Designing an antibody Fv against bacterial molybdopterin-guanine dinucleotide biosynthesis protein B

Target, whose residues carry no chain label: MTETTTKTQPPIFGIIGWKDSGKTTLVERLIEEFTIRGVVISAIKHAHHSFEIDHPKRDSYKFRSAGARRTAIVSRNRWAMIHELRDEEEPGLEEVIDTIGACDLILIEGYKWADFDKIEVRNPANGKPELAPDDKHIVGVAFQGEMRETGLPTFHVDDIAPIADFIARHVGLAKP

Starting binder, with heavy (HC) and light (LC) chains each numbered sequentially: VH: QVQLVQSGGGLVKPGGSLRLSCAASGFKIRFYSMSWIRQAPGKGLEWVSDIRSNSIRREYADFVKGRLTISRDNVKNSMYLHMNSLRVEDTAVYYCARSSNGLDVWGQGTLVTVSA VL: EIVMTQSPGTLSLSPGETATLSCRASQMVSKRMYAWYQQRRGQAPRLLIYGASSRATDTPDRFRGSGSGTDFILTISRLEPEDFAVYYCQYSGRGHDTFGQGTKLEIK

Structure prediction before any mutation:
Amino acid sequence: MTETTTKTQPPIFGIIGWKDSGKTTLVERLIEEFTIRGVVISAIKHAHHSFEIDHPKRDSYKFRSAGARRTAIVSRNRWAMIHELRDEEEPGLEEVIDTIGACDLILIEGYKWADFDKIEVRNPANGKPELAPDDKHIVGVAFQGEMRETGLPTFHVDDIAPIADFIARHVGLAKP
Amino acid sequence: QVQLVQSGGGLVKPGGSLRLSCAASGFKIRFYSMSWIRQAPGKGLEWVSDIRSNSIRREYADFVKGRLTISRDNVKNSMYLHMNSLRVEDTAVYYCARSSNGLDVWGQGTLVTVSA
Amino acid sequence: EIVMTQSPGTLSLSPGETATLSCRASQMVSKRMYAWYQQRRGQAPRLLIYGASSRATDTPDRFRGSGSGTDFILTISRLEPEDFAVYYCQYSGRGHDTFGQGTKLEIK
């Protein structure tokens, strides 16, 4: 009996950490590295606060502010959709992943306590508690700054290729 | 409705093999870790194996290492336990379960009897 | 290697009373990875408490979990006939999951 992984059911892997740990920079650099390797990669970010994608003078902003539940912007080079959640609940991660669609890998920034495997990005200078001891789904640690012993595979955040290798092996991507 | 339905149990002789099946409905197993737990007659619960949502990471209790293999098919929305080299002490009811905040969904159980 | 030890092995009480079930881990464990299960006669187990103190869906208010470190408690107030069952604690931390041996709550 074999497990099936396809582009329509891509593996997911998380990058988590406290605010200012360097996790967003690591995600960005990993996306670059995987793209260079020919991996079709998608990303999800869980934002903790309200956010804006468009400016007040843009048509999309005006349509949303006037009450449009969904506003789509479409061009030759890209398209986007903004869904206003008014009184709706935040969509679950499963729904967001399904909306992403086919790709080779989904990197997720955030969802700190979700049950998918992930790397904790740690900056000792920020004084925040370690996450790995309380979460069996954290399978590695990447340090911004001084590295420390963790009992897990451990990296510096600048070690992009080794981290990408680790993730690829962990989720079963073919080596380039 | 969220549900796990099990099949595949039965009577086998020592050294025999069996495959247990666990079919999910009402949710997609690709988003969850899945587990097998067993319970020998009159005994407590014993963790057997997990498979992570990425399907690569699998863990086994020491007492079954090398004899049992967990797998999943996300397209069929089903999980399996392949049991080989079965021993009399493997006689138990085997449960599949979904792992989330705890083991929050359980199958009905499948009896495996290993007897000469 | 973590061992979960439950006490008592059997607890005999009457409906309306309060049951206190203990589970001790052989080492400090994260309460986030700690759960309680109920198994009624002839049925599959069901999740009661996760994260040491959070009630699962459909768990009545009379079930309360507490504890941290090595010592965890399940308290069942105002026992109902359907509460007379076997209870298991579980630690599901890094490595493999480990269940306690169970506490049987039976009618006196």
């Amino acid at each position: 009996m074999t497990e099936t992984t396809t582009k329509t059911q891509p593996p997911i892997f998380g990058i988590i950490g406290w605010k200012d740990s360097g996790k967003t920079t690591l995600v960005e650099r990993l996306i670059e590295e995987f793209t260079i390797r020919g991996v079709v990669i998608s990303a999800i970010k869980h934002a903790h606060h309200s956010f804006e994608i468009d400016h007040p003078k843009r048509d999309s902003y005006k349509f949303r502010s006037a009450g449009a539940r969904r506003t789509a912007i479409v061009s030759r080079n890209r398209w986007a959709m903004i869904h206003e959640l008014r009184d709706e609940e935040e969509p679950g991660l499963e729904e967001v992943i399904d909306t992403i669609g086919a790709c080779d890998l989904i990197l997720i920034e955030g969802y700190k306590w979700a049950d998918f495997d992930k790397i904790e990005v740690r900056n000792p200078a920020n004084g925040k508690p370690e996450l790995a001891p309380d979460d069996k789904h954290i399978v590695g640690v990447a340090f911004q700054g001084e590295m420390r012993e963790t009992g897990l595979p451990t990296f510096h955040v600048d070690d992009i290729a080794p981290i990408a290798d680790f993730i690829a092996r962990h989720v079963g991507l073919a080596k380039p | 409705q969220v549900q796990l339905v099990q099949s595949g149990g039965g009577l086998v002789k020592p050294g025999g093999s069996l495959r247990l099946s666990c079919a999910a409905s009402g949710f997609k197993i690709r988003f969850y870790s899945m587990s097998w737990i067993r319970q020998a007659p009159g005994k407590g619960l014993e963790w057997v194996s997990d498979i992570r949502s990425n399907s690569i990471r699998r863990e086994y209790a020491d007492f079954v290492k090398g004899r049992l293999t967990i797998s999943r098919d996300n397209v069929k929305n089903s999980m399996y336990l392949h049991m080989n080299s079965l021993r009399v002490e493997d006689t138990a009811v085997y449960y599949c379960a979904r792992s989330s905040n705890g083991l929050d969904v359980w199958g009905q159980g499948t009896l495996v009897t290993v007897s000469a | 290697e973590i061992v979960m030890t439950q006490s008592p092995g059997t607890l005999s009480l009457s409906p309306g009373e309060t049951a206190t079930l203990s589970c001790r881990a052989s080492q400090m464990v994260s309460k986030r990875m700690y759960a309680w299960y109920q198994q009624r006669r002839g049925q599959a187990p069901r999740l009661l408490i996760y994260g040491a103190s959070s009630r699962a869906t459909d768990t009545p208010d009379r079930f309360r979990g507490s504890g941290s470190g090595t010592d965890f408690i399940l308290t069942i107030s105002r026992l109902e006939p359907e509460d007379f069952a076997v209870y298991y604690c579980q630690y599901s931390g890094r490595g493999h999951d480990t269940f306690g041996q169970g506490t049987k709550l039976e009618i006196k």

All structures here are computer models, and every binding outcome is a prediction rather than a measurement.

1. HC Ser55 lies against the target's Glu3, while LC Arg32 contacts Trp113 and hydrogen-bonds to the backbone of Asp134. What happens with arginine in place of HC Ser55 and methionine in place of LC Arg32? Prediction: The variant scores below the starting design, which remains the parent sequence. Its placement on the target is uncertain, so contacts cannot show which substitution is responsible.

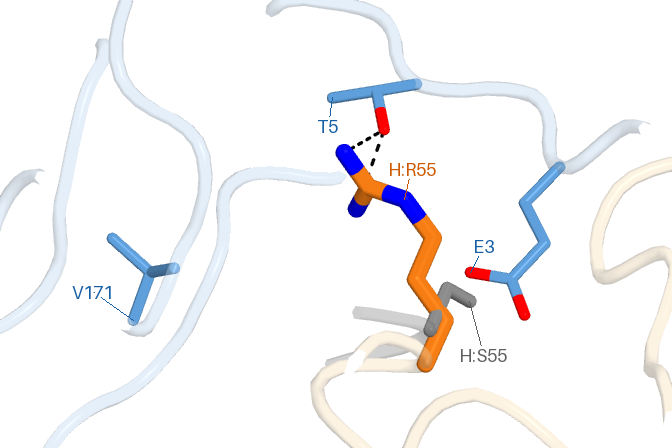
Arginine in place of HC Ser55 near Glu3, Thr5 and Val171, with the old side chain gray, the new one orange and target residues blue. Each close-up shows one of several predicted models, with close polar atoms joined by dashes; some don't hold up in repeat predictions, and the text doesn't count them.

2. HC Ser53 grazes Phe116, and LC Ser30 hydrogen-bonds to Asp134. How does a variant fare with tyrosine in place of HC Ser53 and valine in place of LC Ser30? Prediction: It scores far below the parent sequence and has no reliable pose. Valine lacks the hydroxyl to bond with Asp134, and tyrosine may be too bulky, but their effects cannot be separated.

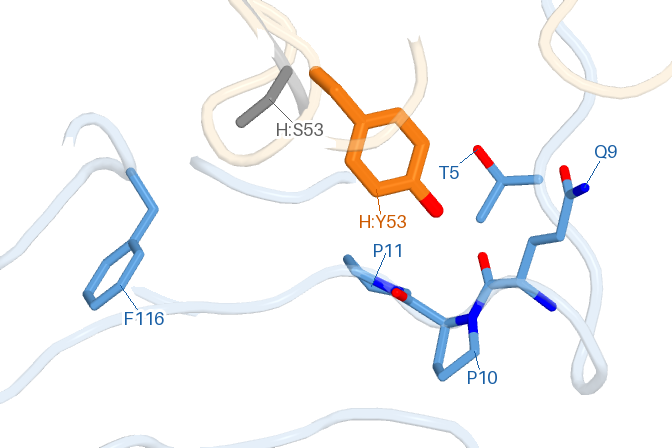
Tyrosine in place of HC Ser53, overlaid on the earlier pose near Gln9, Pro10, Pro11 and Phe116.

3. HC Arg30 contacts Gln9, the Pro10 backbone and Asp98; HC Phe31 rests on Glu94 and Ile97; LC Ser30 bonds to Asp134, and LC Ser92 to Lys136. What follows from histidine in place of HC Arg30, glutamine in place of HC Phe31, aspartate in place of LC Ser30 and glycine in place of LC Ser92? Prediction: The modelled interface deteriorates sharply, and the variant is dropped. No clear pose emerges. Possible causes include weaker charge pairing, lost aromatic packing and an acid set beside Asp134.

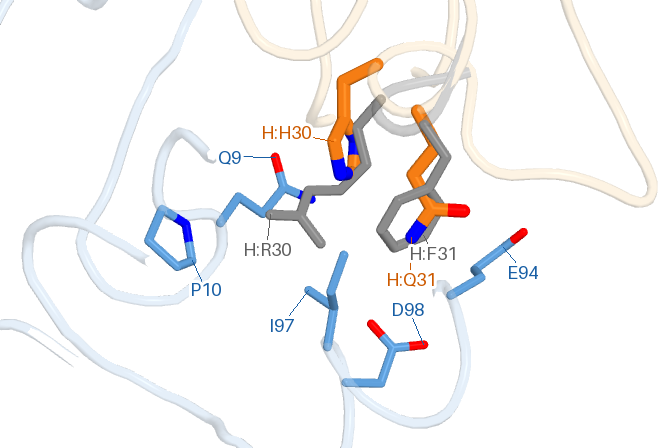
Histidine and glutamine in place of HC Arg30 and HC Phe31, overlaid on the earlier pose near Gln9, Pro10, Glu94, Ile97 and Asp98.

4. HC Arg30 forms a salt bridge with Asp98, whereas LC Gly93 only brushes Lys136. What is the effect of glycine in place of HC Arg30 and leucine in place of LC Gly93? Prediction: Predicted affinity falls steeply, so the parent sequence stays. The variant cannot be placed with confidence. Removing the arginine side chain is a plausible cause, though the leucine may contribute.

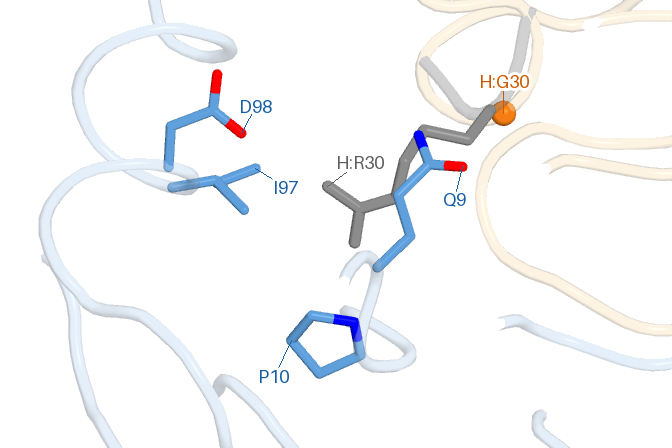
Glycine in place of HC Arg30 near Gln9, Pro10, Ile97 and Asp98.

5. LC Met33, in CDR-L1, lies against Asp135 and Lys136. What does leucine in place of LC Met33 do? Prediction: The modelled interface improves, and this variant becomes the parent sequence. The leucine contacts Asp134 instead. CDR-H2 also rearranges: HC Ser53 bonds to the Asp115 backbone, HC Asn54 meets Ile12, HC Ser55 leaves Glu3 and takes over the bond to Asp117, and HC Ile56 loses His170. The branched, less flexible side chain may seat the whole Fv slightly differently.

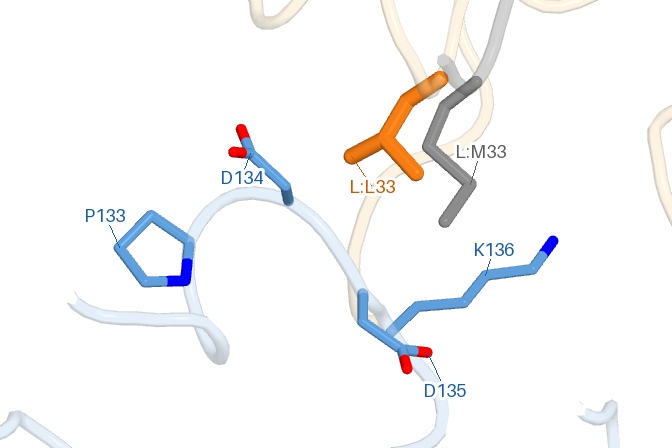
Leucine in place of LC Met33 near Pro133, Asp134, Asp135 and Lys136.

6. HC Ser53 now hydrogen-bonds to the Asp115 backbone, and LC Gly93 sits at the fringe of Lys136. How do threonine in place of HC Ser53 and aspartate in place of LC Gly93 compare? Prediction: The variant scores above the parent sequence, and both substitutions are kept. The contacts do not explain this: threonine only grazes Asp115 and Phe116, aspartate scarcely meets Lys136, and the HC Ser55 bond to Asp117 disappears. Longer-range attraction between the new acid and Lys136 is one possibility.

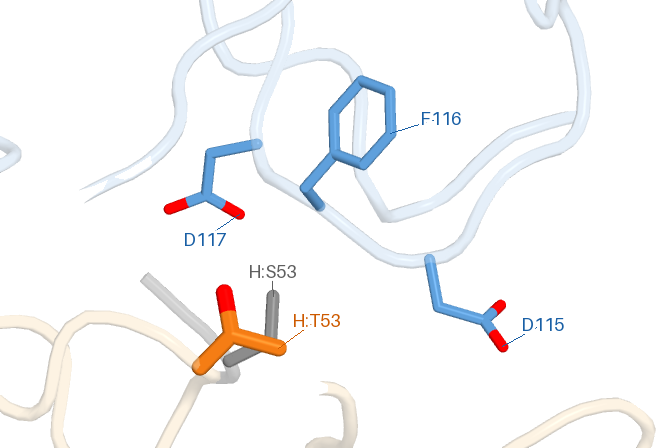
Threonine in place of HC Ser53 near Asp115, Phe116 and Asp117.

7. HC Phe31, in CDR-H1, covers Ile12, Glu94 and Ile97. What happens with leucine in place of HC Phe31? Prediction: Predicted affinity falls, and phenylalanine stays. Leucine reaches only Glu94, and HC Lys28 trades its salt bridge with Asp98 for contacts with Glu94. The broad ring probably covers the two isoleucines better than the smaller side chain can.

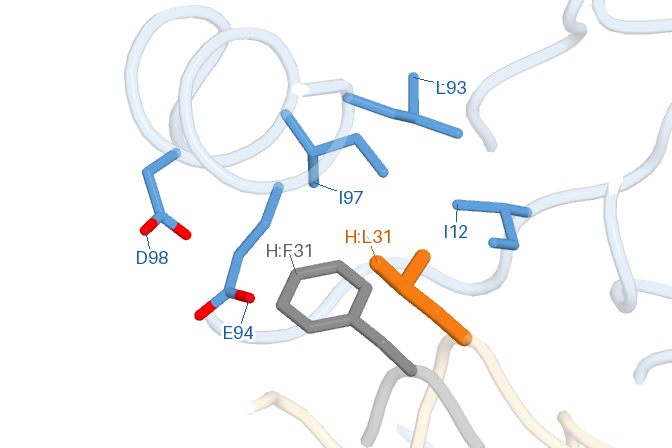
Leucine in place of HC Phe31 near Ile12, Glu94, Ile97 and Asp98.

8. HC Asn54 contacts Pro11 and Val171 and bonds to the Ile12 backbone, while LC Arg32 lies against Trp113 and Asp134. What comes of alanine in place of HC Asn54 and methionine in place of LC Arg32? Prediction: The modelled interface improves, and both enter the parent sequence. Alanine rests on Ile12 and methionine on Asp134. A small nonpolar group may suit the greasy patch around Ile12, though neither substitution is tested alone. The same methionine appears in variant 1, so its companions or background evidently matter.

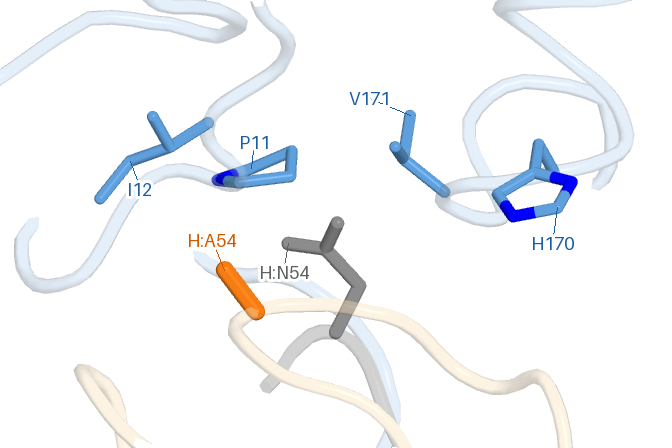
Alanine in place of HC Asn54 near Pro11, Ile12, His170 and Val171.

9. HC Arg52 pairs with Asp117 and bonds to His137 and the Lys136 backbone. HC Ser99 and LC Ser92 both hydrogen-bond to Lys136, and HC Gly102 makes no lasting contact. What results from serine in place of HC Arg52, aspartate in place of HC Ser99, arginine in place of HC Gly102 and isoleucine in place of LC Ser92? Prediction: Predicted affinity rises, and all four are carried forward. Lys136 gains salt bridges from HC Asp99 and HC Asp50, and LC Ile92 packs against it. HC Ser33 now bonds to His137 and HC Arg30 regains Asp98, while contacts with Glu3, Asp115 and His170 are lost elsewhere. HC Ser52 hardly reaches Asp117, and HC Arg102 has no steady partner. Surrounding the lysine with acids while withdrawing a nearby positive charge may explain the gain, but no single substitution can be credited.

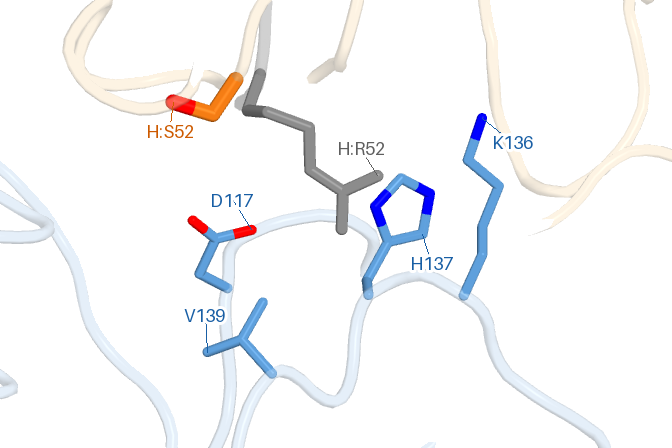
Serine in place of HC Arg52 near Asp117, Lys136, His137 and Val139.

10. HC Ile56, in CDR-H2, rests on His170, Val171 and Gly172 at a helix end. Does valine in place of HC Ile56 matter? Prediction: The variant scores about level with the parent sequence, which is retained. Valine keeps only the His170 contact, suggesting that the extra reach of isoleucine adds little.

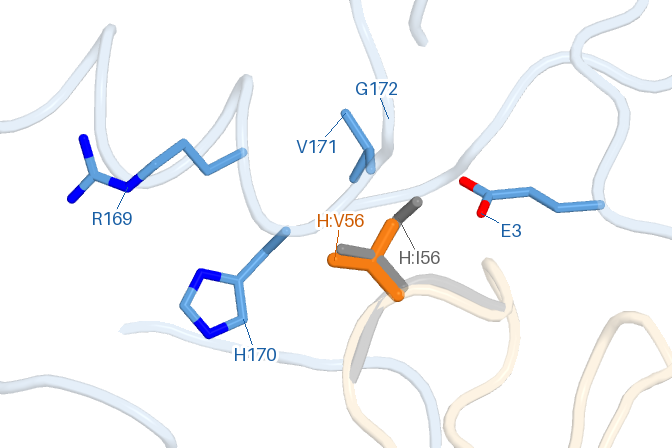
Valine in place of HC Ile56 near His170, Val171 and Gly172.

11. HC Arg30 lies along Gln9, bonds to the Pro10 backbone and pairs with Asp98. What about leucine in place of HC Arg30? Prediction: The modelled interface deteriorates severely, so arginine stays. Leucine still touches Gln9 but makes neither polar interaction, and HC Lys28 shifts from Asp98 to Glu94. This position appears to need a long, positively charged hydrogen-bond donor, consistent with variants 3 and 4.

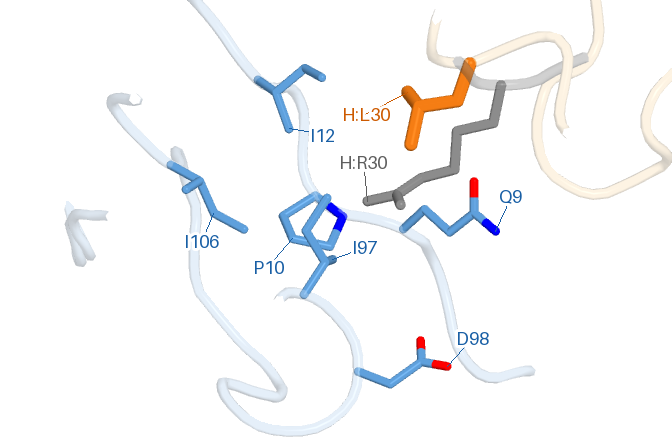
Leucine in place of HC Arg30 near Gln9, Pro10, Ile97 and Asp98.

12. HC Tyr32, in CDR-H1, leans on Asp115. How does histidine in place of HC Tyr32 fare? Prediction: Predicted affinity is essentially unchanged, and the parent sequence stands. Histidine hydrogen-bonds to Asp115, which may roughly offset the packing of the larger ring.

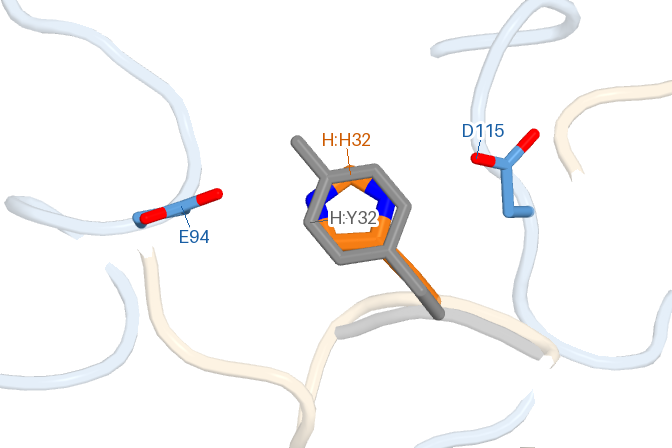
Histidine in place of HC Tyr32 near Glu94 and Asp115.

13. HC Ile29 has no consistent target contact, while HC Phe31 spans Ile12, Glu94 and Ile97. What follows from phenylalanine in place of HC Ile29 and leucine in place of HC Phe31? Prediction: The variant scores below the parent sequence and is set aside. HC Phe29 also finds no steady partner, and the leucine holds Glu94 and Ile97 but misses Ile12. As in variant 7, poorer coverage of the hydrophobic patch is a likely cause.

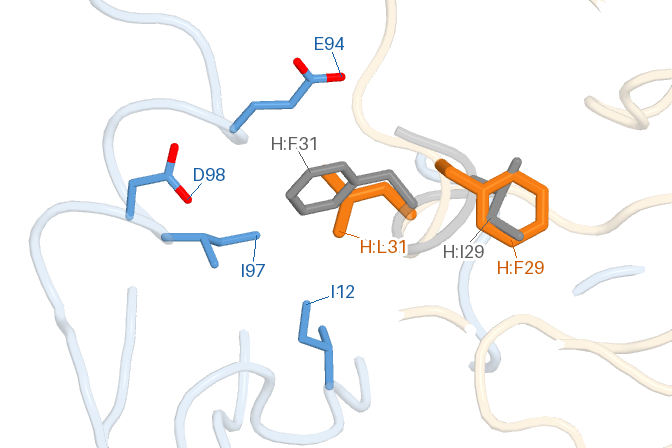
Phenylalanine and leucine in place of HC Ile29 and HC Phe31, with Ile12, Glu94, Ile97 and Asp98.

14. HC Ser33 bonds to His137, and HC Asn101 to Asp135 and the Lys136 backbone; LC Met32 contacts Asp134, and LC Asp93 skims Lys136. What happens with lysine in place of HC Ser33, histidine in place of HC Asn101, serine in place of LC Met32 and glutamate in place of LC Asp93? Prediction: Predicted affinity falls a long way, and none is kept. The model gives no dependable pose. Larger HC side chains could crowd the Lys136 loop and break its hydrogen bonds, but the cause is unresolved.

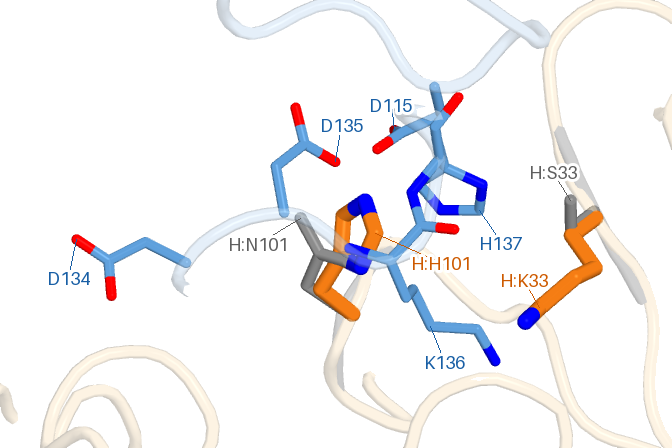
Lysine and histidine in place of HC Ser33 and HC Asn101, overlaid on the earlier pose near Asp135, Lys136 and His137.

15. LC Arg94, in CDR-L3, bonds to the backbones of Ala132, Asp135 and Ile138 and lies against Lys136 and Leu152. What does isoleucine in place of LC Arg94 do? Prediction: The variant scores far below the parent sequence, and arginine is retained. Only the Lys136 contact survives. The guanidinium group can donate hydrogen bonds to several backbone carbonyls at once, an apparent anchor that a nonpolar side chain cannot supply.

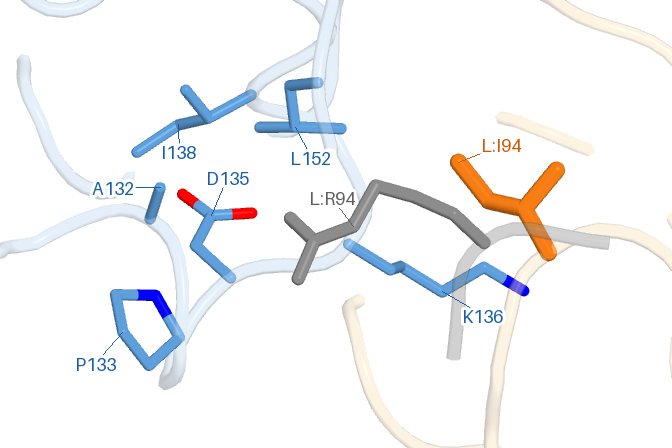
Isoleucine in place of LC Arg94 near Ala132, Asp135, Lys136, Ile138 and Leu152.

The best design is variant 9, which also carries the substitutions of variants 5, 6 and 8. It scores far above the start, with a confidently modelled interface.

Final sequence: VH: QVQLVQSGGGLVKPGGSLRLSCAASGFKIRFYSMSWIRQAPGKGLEWVSDISTASIRREYADFVKGRLTISRDNVKNSMYLHMNSLRVEDTAVYYCARDSNRLDVWGQGTLVTVSA VL: EIVMTQSPGTLSLSPGETATLSCRASQMVSKMLYAWYQQRRGQAPRLLIYGASSRATDTPDRFRGSGSGTDFILTISRLEPEDFAVYYCQYIDRGHDTFGQGTKLEIK

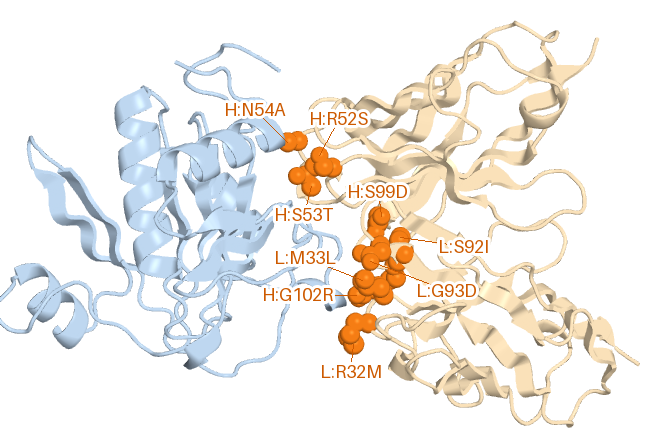
The final complex, with the target pale blue, the binder pale orange and side chains that differ from the start as orange spheres.

Against this target, the predictions favor two arginine anchors: HC Arg30, joining the Pro10 backbone to Asp98, and LC Arg94, holding the backbone from Ala132 to Ile138. They also favor an aromatic ring at HC position 31, over Ile12 and Ile97, and leucine at LC position 33, beside Asp134.

With less certainty, since these features arrive in groups, they favor enclosing Lys136 with the acids HC Asp50 and HC Asp99 and the nonpolar LC Ile92, and keeping HC positions 53 and 54 small. Compact hydrogen-bonding residues at HC 33, HC 101 and LC 30 appear worth preserving. HC 56 tolerates valine, and HC 32 histidine. The clearest things to avoid are nonpolar replacements for either arginine anchor and leucine in place of HC Phe31.